The target is LYR motif-containing protein 2 from Polyphaga, with the sequence: MMSKSPKHVYSLKHFILKGEVKNLYRQFLKTARQVPDKNYRDELKKWIQTDFRNNANTTDEYAIKMLIQNGKKSLQQLKISLNLAK

The starting antibody Fv, numbered sequentially along each chain, is: VH: QVQLVQSGAEVKKPGSSVKVSCKASGYTSTYSYIHWVRQAPGQGLEWIGVIFIGRGKTAYNQKFKGRATITADKSTSTAYMELSSLRSEDTAVYYCARGSNSISDPLPLMDVWGQGTLVTVSS VL: QIQLTQSPSSLSASVGDRVTITCSASSSVDFIYWYQQKPGKAPKAWIYKDSNRASGVPSRFSGSGSGTDYTLTISSLQPEDFATYYCQQLYDTLFTFGGGTKVEIK

Here is the predicted structure of the unmutated complex.
């Protein structure tokens, strides 16, 4: 029986990318929790949930990688913004 | 309708101070960042600093530290920029601008601008 | 502190021309933002996060680039596009603008 190494490697990369998306989502929520104003915190949480939901159907590996890279940059900019809001 | 309305033009002598106001209306300004940007005649845009209206915290271009003071009055949704020890090279149009209306990324994009305030420094 | 160098500083072009404006950063930046300014008016937000058009910006405008080198392209210049364009970046609460590129009618 022949090995299916390419399919396995491809599936593993897709699984790892989904884990990175979940980790990024959690980091956004953790960052939002630092906001002391309840109304602002709640609105920020709603936005994060909506944005990740809107991108949840992305299946192309390259598109997922680009979304993760841009998301990491956006997370850093959110942290900078919130340093002035704390 | 979202607006930033600035105070009127000023003529100042060297060594004096100027304080420009920027009143925000048409949106909830408590989560709002207000930038100050100036433009000398025939020149480009120069960032002065930013304030978060809700808590009054600021960040400044290092060029203006010690001369520029940005404050806010949360109850009137008004930001202020005061520039001291004025020189002729401080002659410029001074703009306020709101950080973007994106709740999750409100700081980097200046999406609404005031009309500008001409400050002329001459003896 | 990151410096942004725009080129050219000015250009003359005709309606229908393809125009490309560059913005080069002294070190790598995360995102570039673009503004349009007409004489006597406040700047307008134009492109955010490298390539996203602000509300009302025509599709003939496109932004691209990464790292240190970014461009704003107008695919077919229109009469209302004659203005000065500025790039802008944010690094650790420090904002900088490029020197501007003035697009003039030929």
């Amino acid at each position: 029986m022949m090995s299916k190494s390419p399919k396995h490697v491809y599936s593993l990369k897709h699984f790892i990318l989904k884990g990175e998306v979940k980790n990024l989502y959690r980091q956004f929520l953790k960052t939002a929790r630092q906001v002391p104003d309840k109304n602002y915190r709640d609105e920020l949480k709603k936005w994060i949930q909506t944005d990740f939901r809107n991108n949840a159907n992305t299946t192309d590996e390259y598109a997922i990688k680009m979304l993760i890279q841009n998301g990491k940059k956006s997370l850093q900019q959110l942290k900078i913004s919130l340093n002035l809001a704390k | 309708q979202v607006q930033l309305v600035q105070s009127g033009a000023e003529v100042k002598k060297p060594g004096s101070s100027v304080k420009v106001s920027c009143k925000a209306s048409g949106y909830t300004s408590t989560y709002s960042y207000i930038h100050w940007v100036r433009q000398a005649p025939g020149q480009g845009l120069e960032w002065i600093g930013v304030i978060f209206i809700g808590r009054g915290k600021t960040a400044y271009n290092q060029k203006f530290k010690g001369r520029a003071t940005i404050t806010a009055d949360k109850s009137t949704s008004t930001a202020y920029m005061e520039l001291s020890s004025l020189r002729s090279e401080d002659t410029a149009v001074y703009y306020c601008a709101r950080g973007s209306n994106s709740i999750s990324d409100p700081l980097p994009l200046m999406d609404v601008w005031g009309q500008g305030t001409l400050v002329t420094v001459s003896s | 502190q990151i410096q942004l160098t725009q080129s050219p500083s000015s250009l003359s072009a005709s309606v229908g021309d393809r125009v490309t404006i560059t913005c080069s950063a002294s070190s790598s930046v995360d995102f570039i933002y673009w503004y349009q300014q007409k004489p006597g008016k406040a700047p307008k937000a134009w492109i955010y996060k490298d390539s996203n058009r602000a509300s009302g910006v025509p599709s003939r405008f496109s932004g691209s680039g990464s790292g240190t080198d970014y461009t704003l392209t107008i695919s077919s210049l229109q009469p209302e596009d004659f203005a000065t364009y500025y790039c802008q970046q944010l690094y650790d609460t420090l904002f900088t603008f490029g020197g501007g590129t003035k697009v003039e009618i030929k």

All structures and binding changes described here are computed predictions, not measurements.

The first mutant carries heavy K57M, and its predicted consequence for complex formation is a large loss. Heavy K57, in CDR-H2, rests against target L84 and hydrogen-bonds to the backbone of target K86. Methionine cannot donate that bond, which may explain why the antibody can no longer be placed reliably. The starting sequence remains the working design.

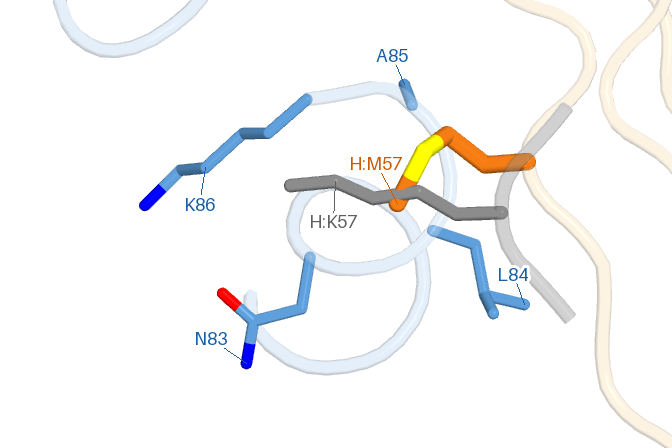
Heavy K57M beside target N83, L84, A85 and K86, with the old side chain in gray, the new one in orange and target residues in blue. In every panel, a dashed line is a polar contact in that particular model; a bond that most other predictions lack is treated as absent in the text.

Assuming the binder acquires light D30N + D92N, the complex is expected to be more stable. In CDR-L1, light N30 keeps the aspartate's contacts with target K73 and adds a hydrogen bond to its backbone. Light position 92, in CDR-L3, only grazes target I80 before and after. Each edit removes a negative charge and supplies a hydrogen-bond donor, but their contributions cannot be separated. Both enter the working design.

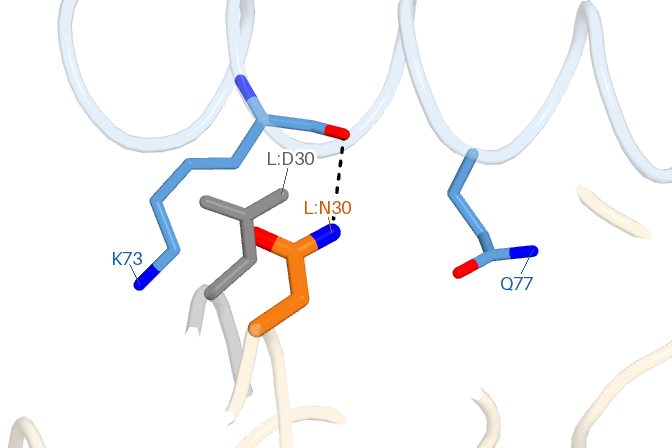
Light D30N beside target K73 and Q77.

The mutant with heavy F52Q + light D50G is predicted to associate far less readily than the working design. Heavy F52, in CDR-H2, lies against target Y40, L84 and A85, whereas light D50, in CDR-L2, scarcely reaches target K73. Loss of the aromatic ring is the likelier cause, although the mutant yields no dependable structure to inspect. Neither edit is kept.

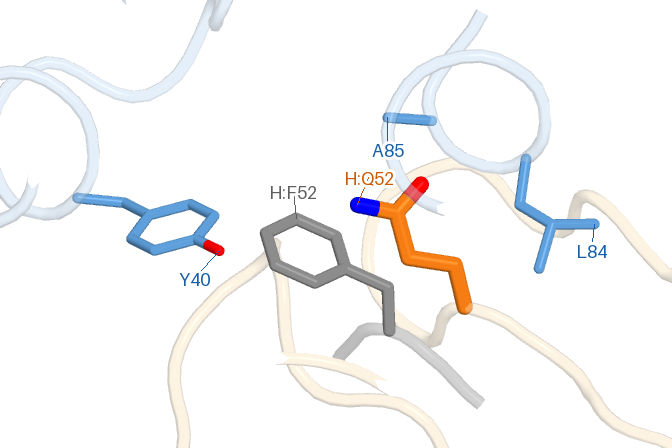
Heavy F52Q with target Y40, L84 and A85.

Our model suggests that heavy T28N + S104G enhances recognition of the target. Heavy position 28, in CDR-H1, makes no lasting contact with either side chain. In CDR-H3, heavy S104 leans on target W47 and hydrogen-bonds to target D51, while glycine merely brushes target L44 and W47. New hydrogen bonds, however, join heavy D105 to the backbone of target L78, and the backbone of light N92 to target Q77. A more flexible loop may settle differently, but neither edit is tested alone. Both are carried forward.

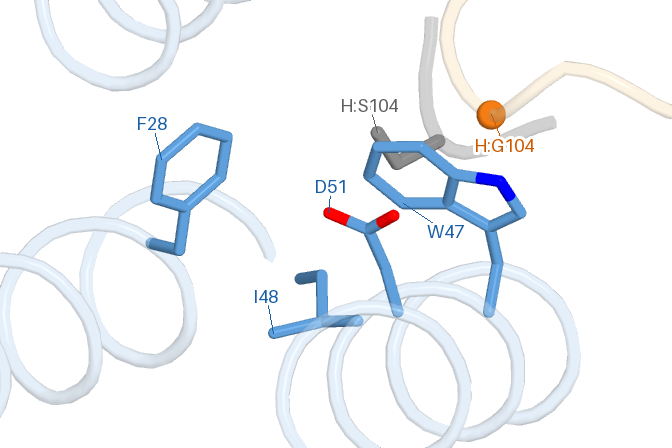
Heavy S104G near target F28, W47, I48 and D51.

With heavy G104S + P108T, the modelled binder appears to hold the target about as tightly as before. The restored serine again meets target W47, and heavy position 108, also in CDR-H3, stays at the fringe of target Q77. Heavy I103 gains contacts with target Y40 and E43, while heavy K57 and D105 lose hydrogen bonds to the target backbone. These changes may offset one another, so glycine does not look indispensable. The working design is unchanged.

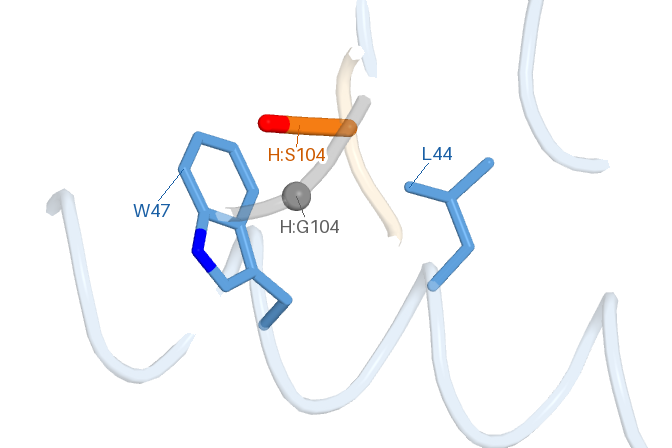
Heavy G104S beside target L44 and W47.

For light N30D + L90K, the computed effect on complex formation is a loss. Light D30 trades a hydrogen bond with target K73 for one with target Q77. In CDR-L3, light L90 sits against target Q77, which the lysine hardly reaches. Either the returning negative charge or the lost leucine packing could be responsible, and both edits are dropped.

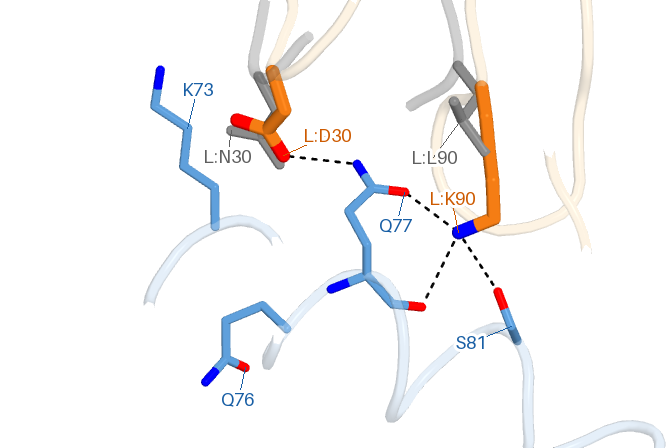
Light N30D + L90K with target K73, Q76, Q77 and S81.

If the binder takes on light F31Q + L90Y, the complex is predicted to be much less stable. Light F31, in CDR-L1, covers target N70 and K73; glutamine keeps only the latter and hydrogen-bonds to target Q77. Light Y90 contacts target Q77 and I80 and bonds to target S81, while heavy D105 loses its hold on target L78. The new polar contacts may not repay the loss of the phenyl ring, or the bulkier tyrosine may shift the interface. Neither edit is retained.

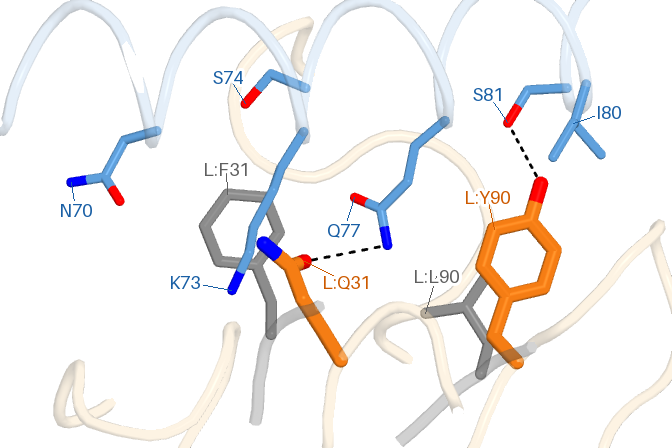
Light F31Q + L90Y among target N70, K73, S74, Q77, I80 and S81.

The light F31Y mutant is expected to associate less readily than the working design. Tyrosine stays against target K73 but leaves target N70. The hydrogen bond from light K49 to target S74 also disappears, as does the contact of heavy D105 with target L78. Since only a hydroxyl is added, this site seems to prefer a nonpolar ring, and phenylalanine stays.

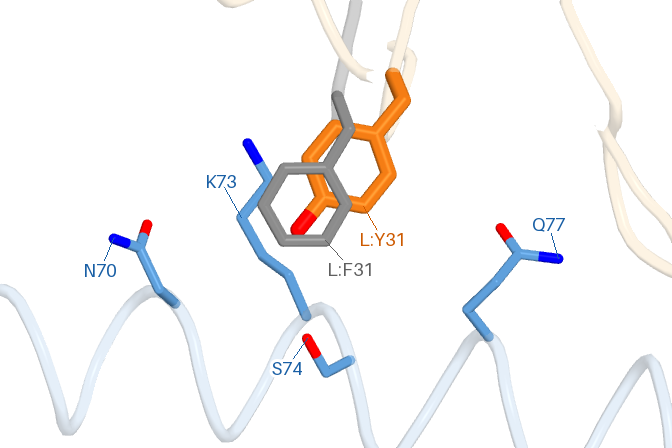
Light F31Y beside target N70, K73, S74 and Q77.

The model indicates that heavy T30R + light N30D hinders recognition. Heavy R30, in CDR-H1, forms a salt bridge with target D37 where threonine has no persistent partner, and light D30 preserves the contacts with target K73. These local contacts do not explain the decline, although heavy K57 and D105 lose hydrogen bonds elsewhere. Light N30D again accompanies a loss, consistent with a preference for the neutral amide. Both edits are set aside.

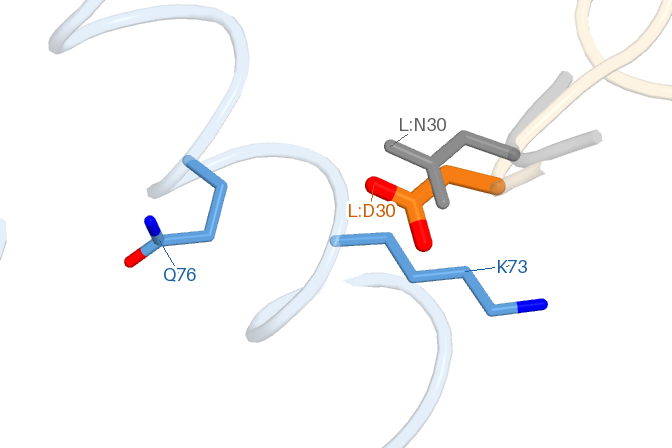
Light N30D near target K73 and Q76.

With heavy R55K + light T93Q, predicted binding is about as tight as before. In CDR-H2, lysine lies along target A85 and K86 as arginine does, suggesting that either long, basic side chain serves. Light Q93, in CDR-L3, keeps the contact with target L84 and adds packing and a hydrogen bond at target I80, but light N92 loses its bond to target Q77. The edits are not adopted.

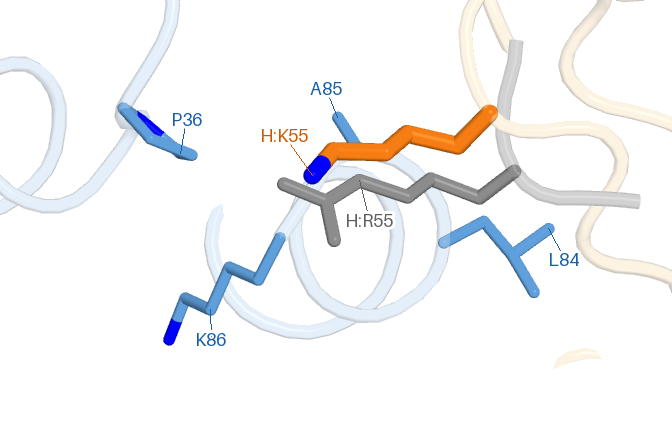
Heavy R55K with target P36, L84, A85 and K86.

The predicted consequence of heavy N101R for complex formation is a gain. The asparagine, in CDR-H3, has no stable partner, whereas arginine extends along target Y40 and E43 and forms a salt bridge with the latter. Its length and positive charge plausibly suit this pairing of aromatic and acidic residues. Heavy Y31 also gains packing against target V35, L82 and A85, although heavy F52 parts from target L84. The edit joins the working design.

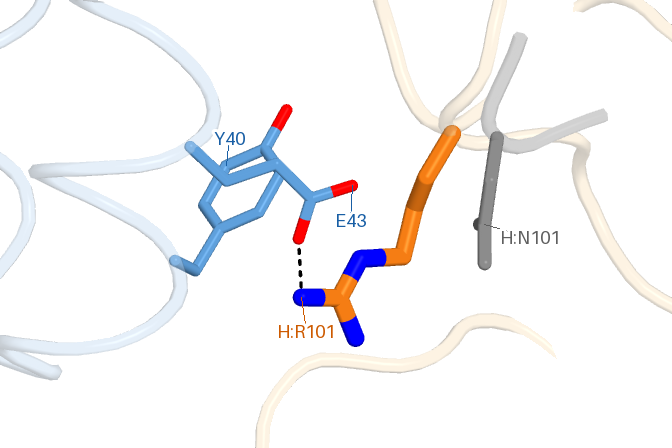
Heavy N101R beside target Y40 and E43.

Should the binder acquire light K49E + T93M, the complex is expected to be far less stable. Light K49, in CDR-L2, hydrogen-bonds to target S74; glutamate reverses the charge and loses the bond. Light M93 fits more closely against target I80 and L84 than threonine does, while heavy Y31 gives up its recently gained packing. The charge reversal is a plausible cause, though it is not isolated. Both edits are discarded.

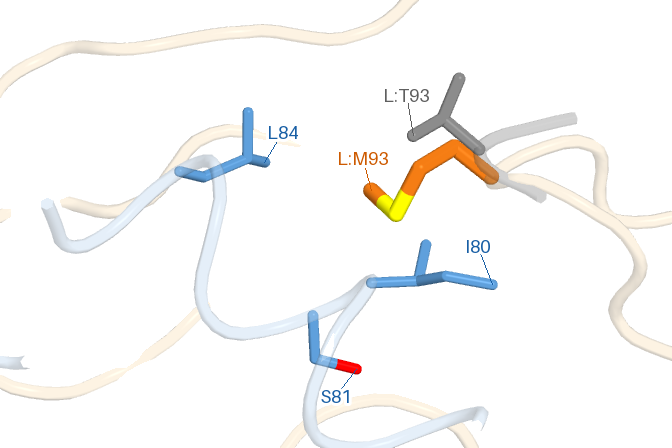
Light T93M with target I80, S81 and L84.

The mutant bearing heavy F52D + S102G is computed to associate less readily than the working design. Heavy D52 loses the ring's contact with target A85 and only skims target L84. Heavy position 102, in CDR-H3, bonds to target W47 through its backbone, which glycine still does. Suspicion therefore falls mainly on placing a charge beside nonpolar target residues. The working design stays as it is.

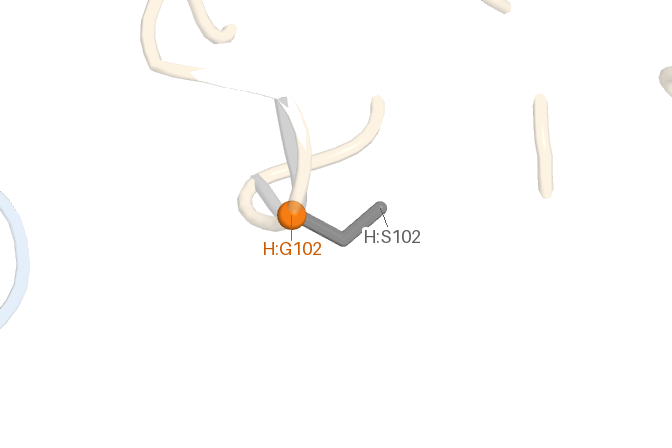
Heavy S102G, with no target residue near enough to be drawn.

According to the model, heavy T30R + R101N impairs recognition. Heavy R30 finds no lasting partner this time, so its earlier salt bridge with target D37 seems unreliable. Heavy N101 loses the packing on target Y40 and the salt bridge with target E43, in agreement with the gain predicted for arginine alone. Neither edit is kept.

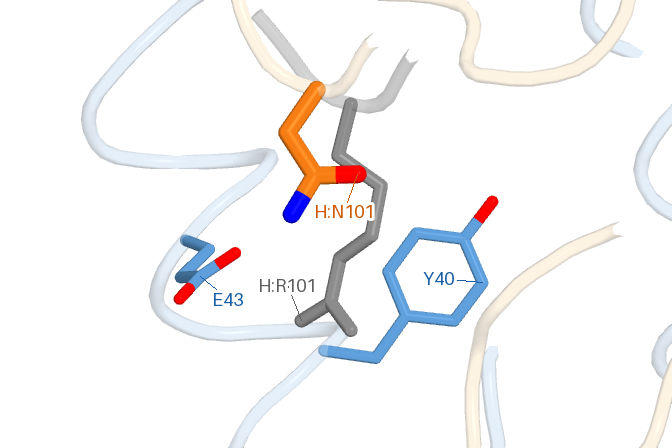
Heavy R101N beside target Y40 and E43.

With light F31G + T93I, the binder is predicted to hold the target far less tightly. Glycine removes the ring that lies on target N70 and K73, while isoleucine replaces a threonine only loosely touching target I80 and L84. No trustworthy arrangement of the complex emerges, but the earlier losses at light position 31 point toward the missing ring. These edits are also rejected.

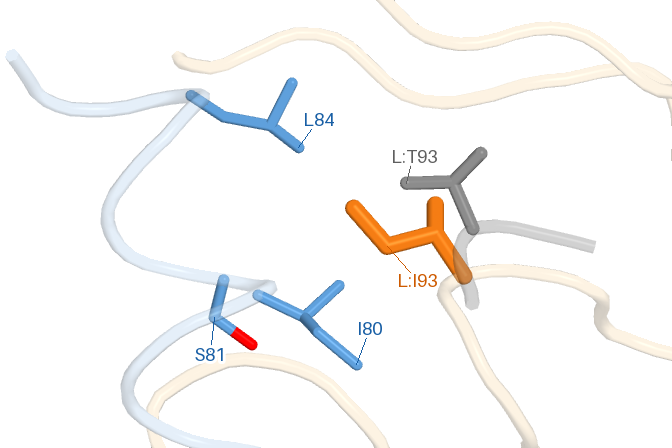
Light T93I near target I80, S81 and L84.

The best design overall combines heavy T28N + N101R + S104G with light D30N + D92N and is predicted to bind far better than the start. Its sequence is: VH: QVQLVQSGAEVKKPGSSVKVSCKASGYNSTYSYIHWVRQAPGQGLEWIGVIFIGRGKTAYNQKFKGRATITADKSTSTAYMELSSLRSEDTAVYYCARGSRSIGDPLPLMDVWGQGTLVTVSS VL: QIQLTQSPSSLSASVGDRVTITCSASSSVNFIYWYQQKPGKAPKAWIYKDSNRASGVPSRFSGSGSGTDYTLTISSLQPEDFATYYCQQLYNTLFTFGGGTKVEIK

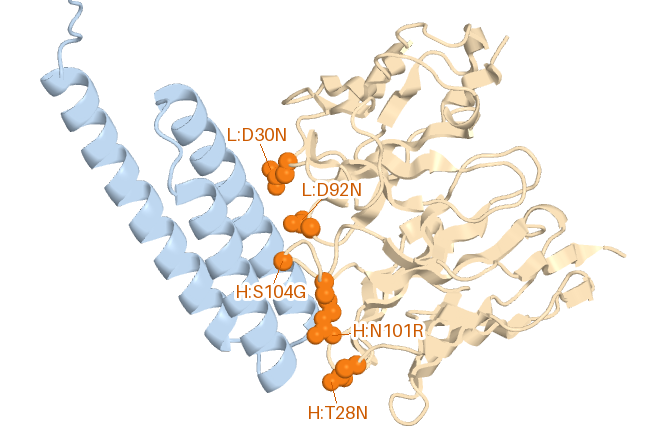
The whole final complex, with the target in pale blue, the binder in pale orange and the side chains that differ from the start as orange spheres.

Against this target, the predictions favor a long, positive side chain at heavy position 101, where arginine engages target Y40 and E43; this is the only gain traced to a single edit. Single edits also support lysine at heavy 57, bonding to the backbone of target K86, and phenylalanine at light 31, against target N70 and K73. Paired edits suggest, less firmly, an aromatic ring at heavy 52 near target A85, lysine at light 49 for target S74, a neutral amide at light 30 beside target K73, and leucine at light 90 against target Q77. Heavy Y31, Y33, D105, P106 and L107 also carry the modelled interface, though none is varied. Heavy 55 appears to accept either arginine or lysine, and heavy 104 either glycine or serine.

The predictions disfavor removing the phenyl rings or making them more polar, replacing the hydrogen-bonding lysines, and placing acidic side chains at heavy 52, light 30 or light 49. An added hydrogen bond or salt bridge does not by itself improve predicted binding when established contacts are lost along with it.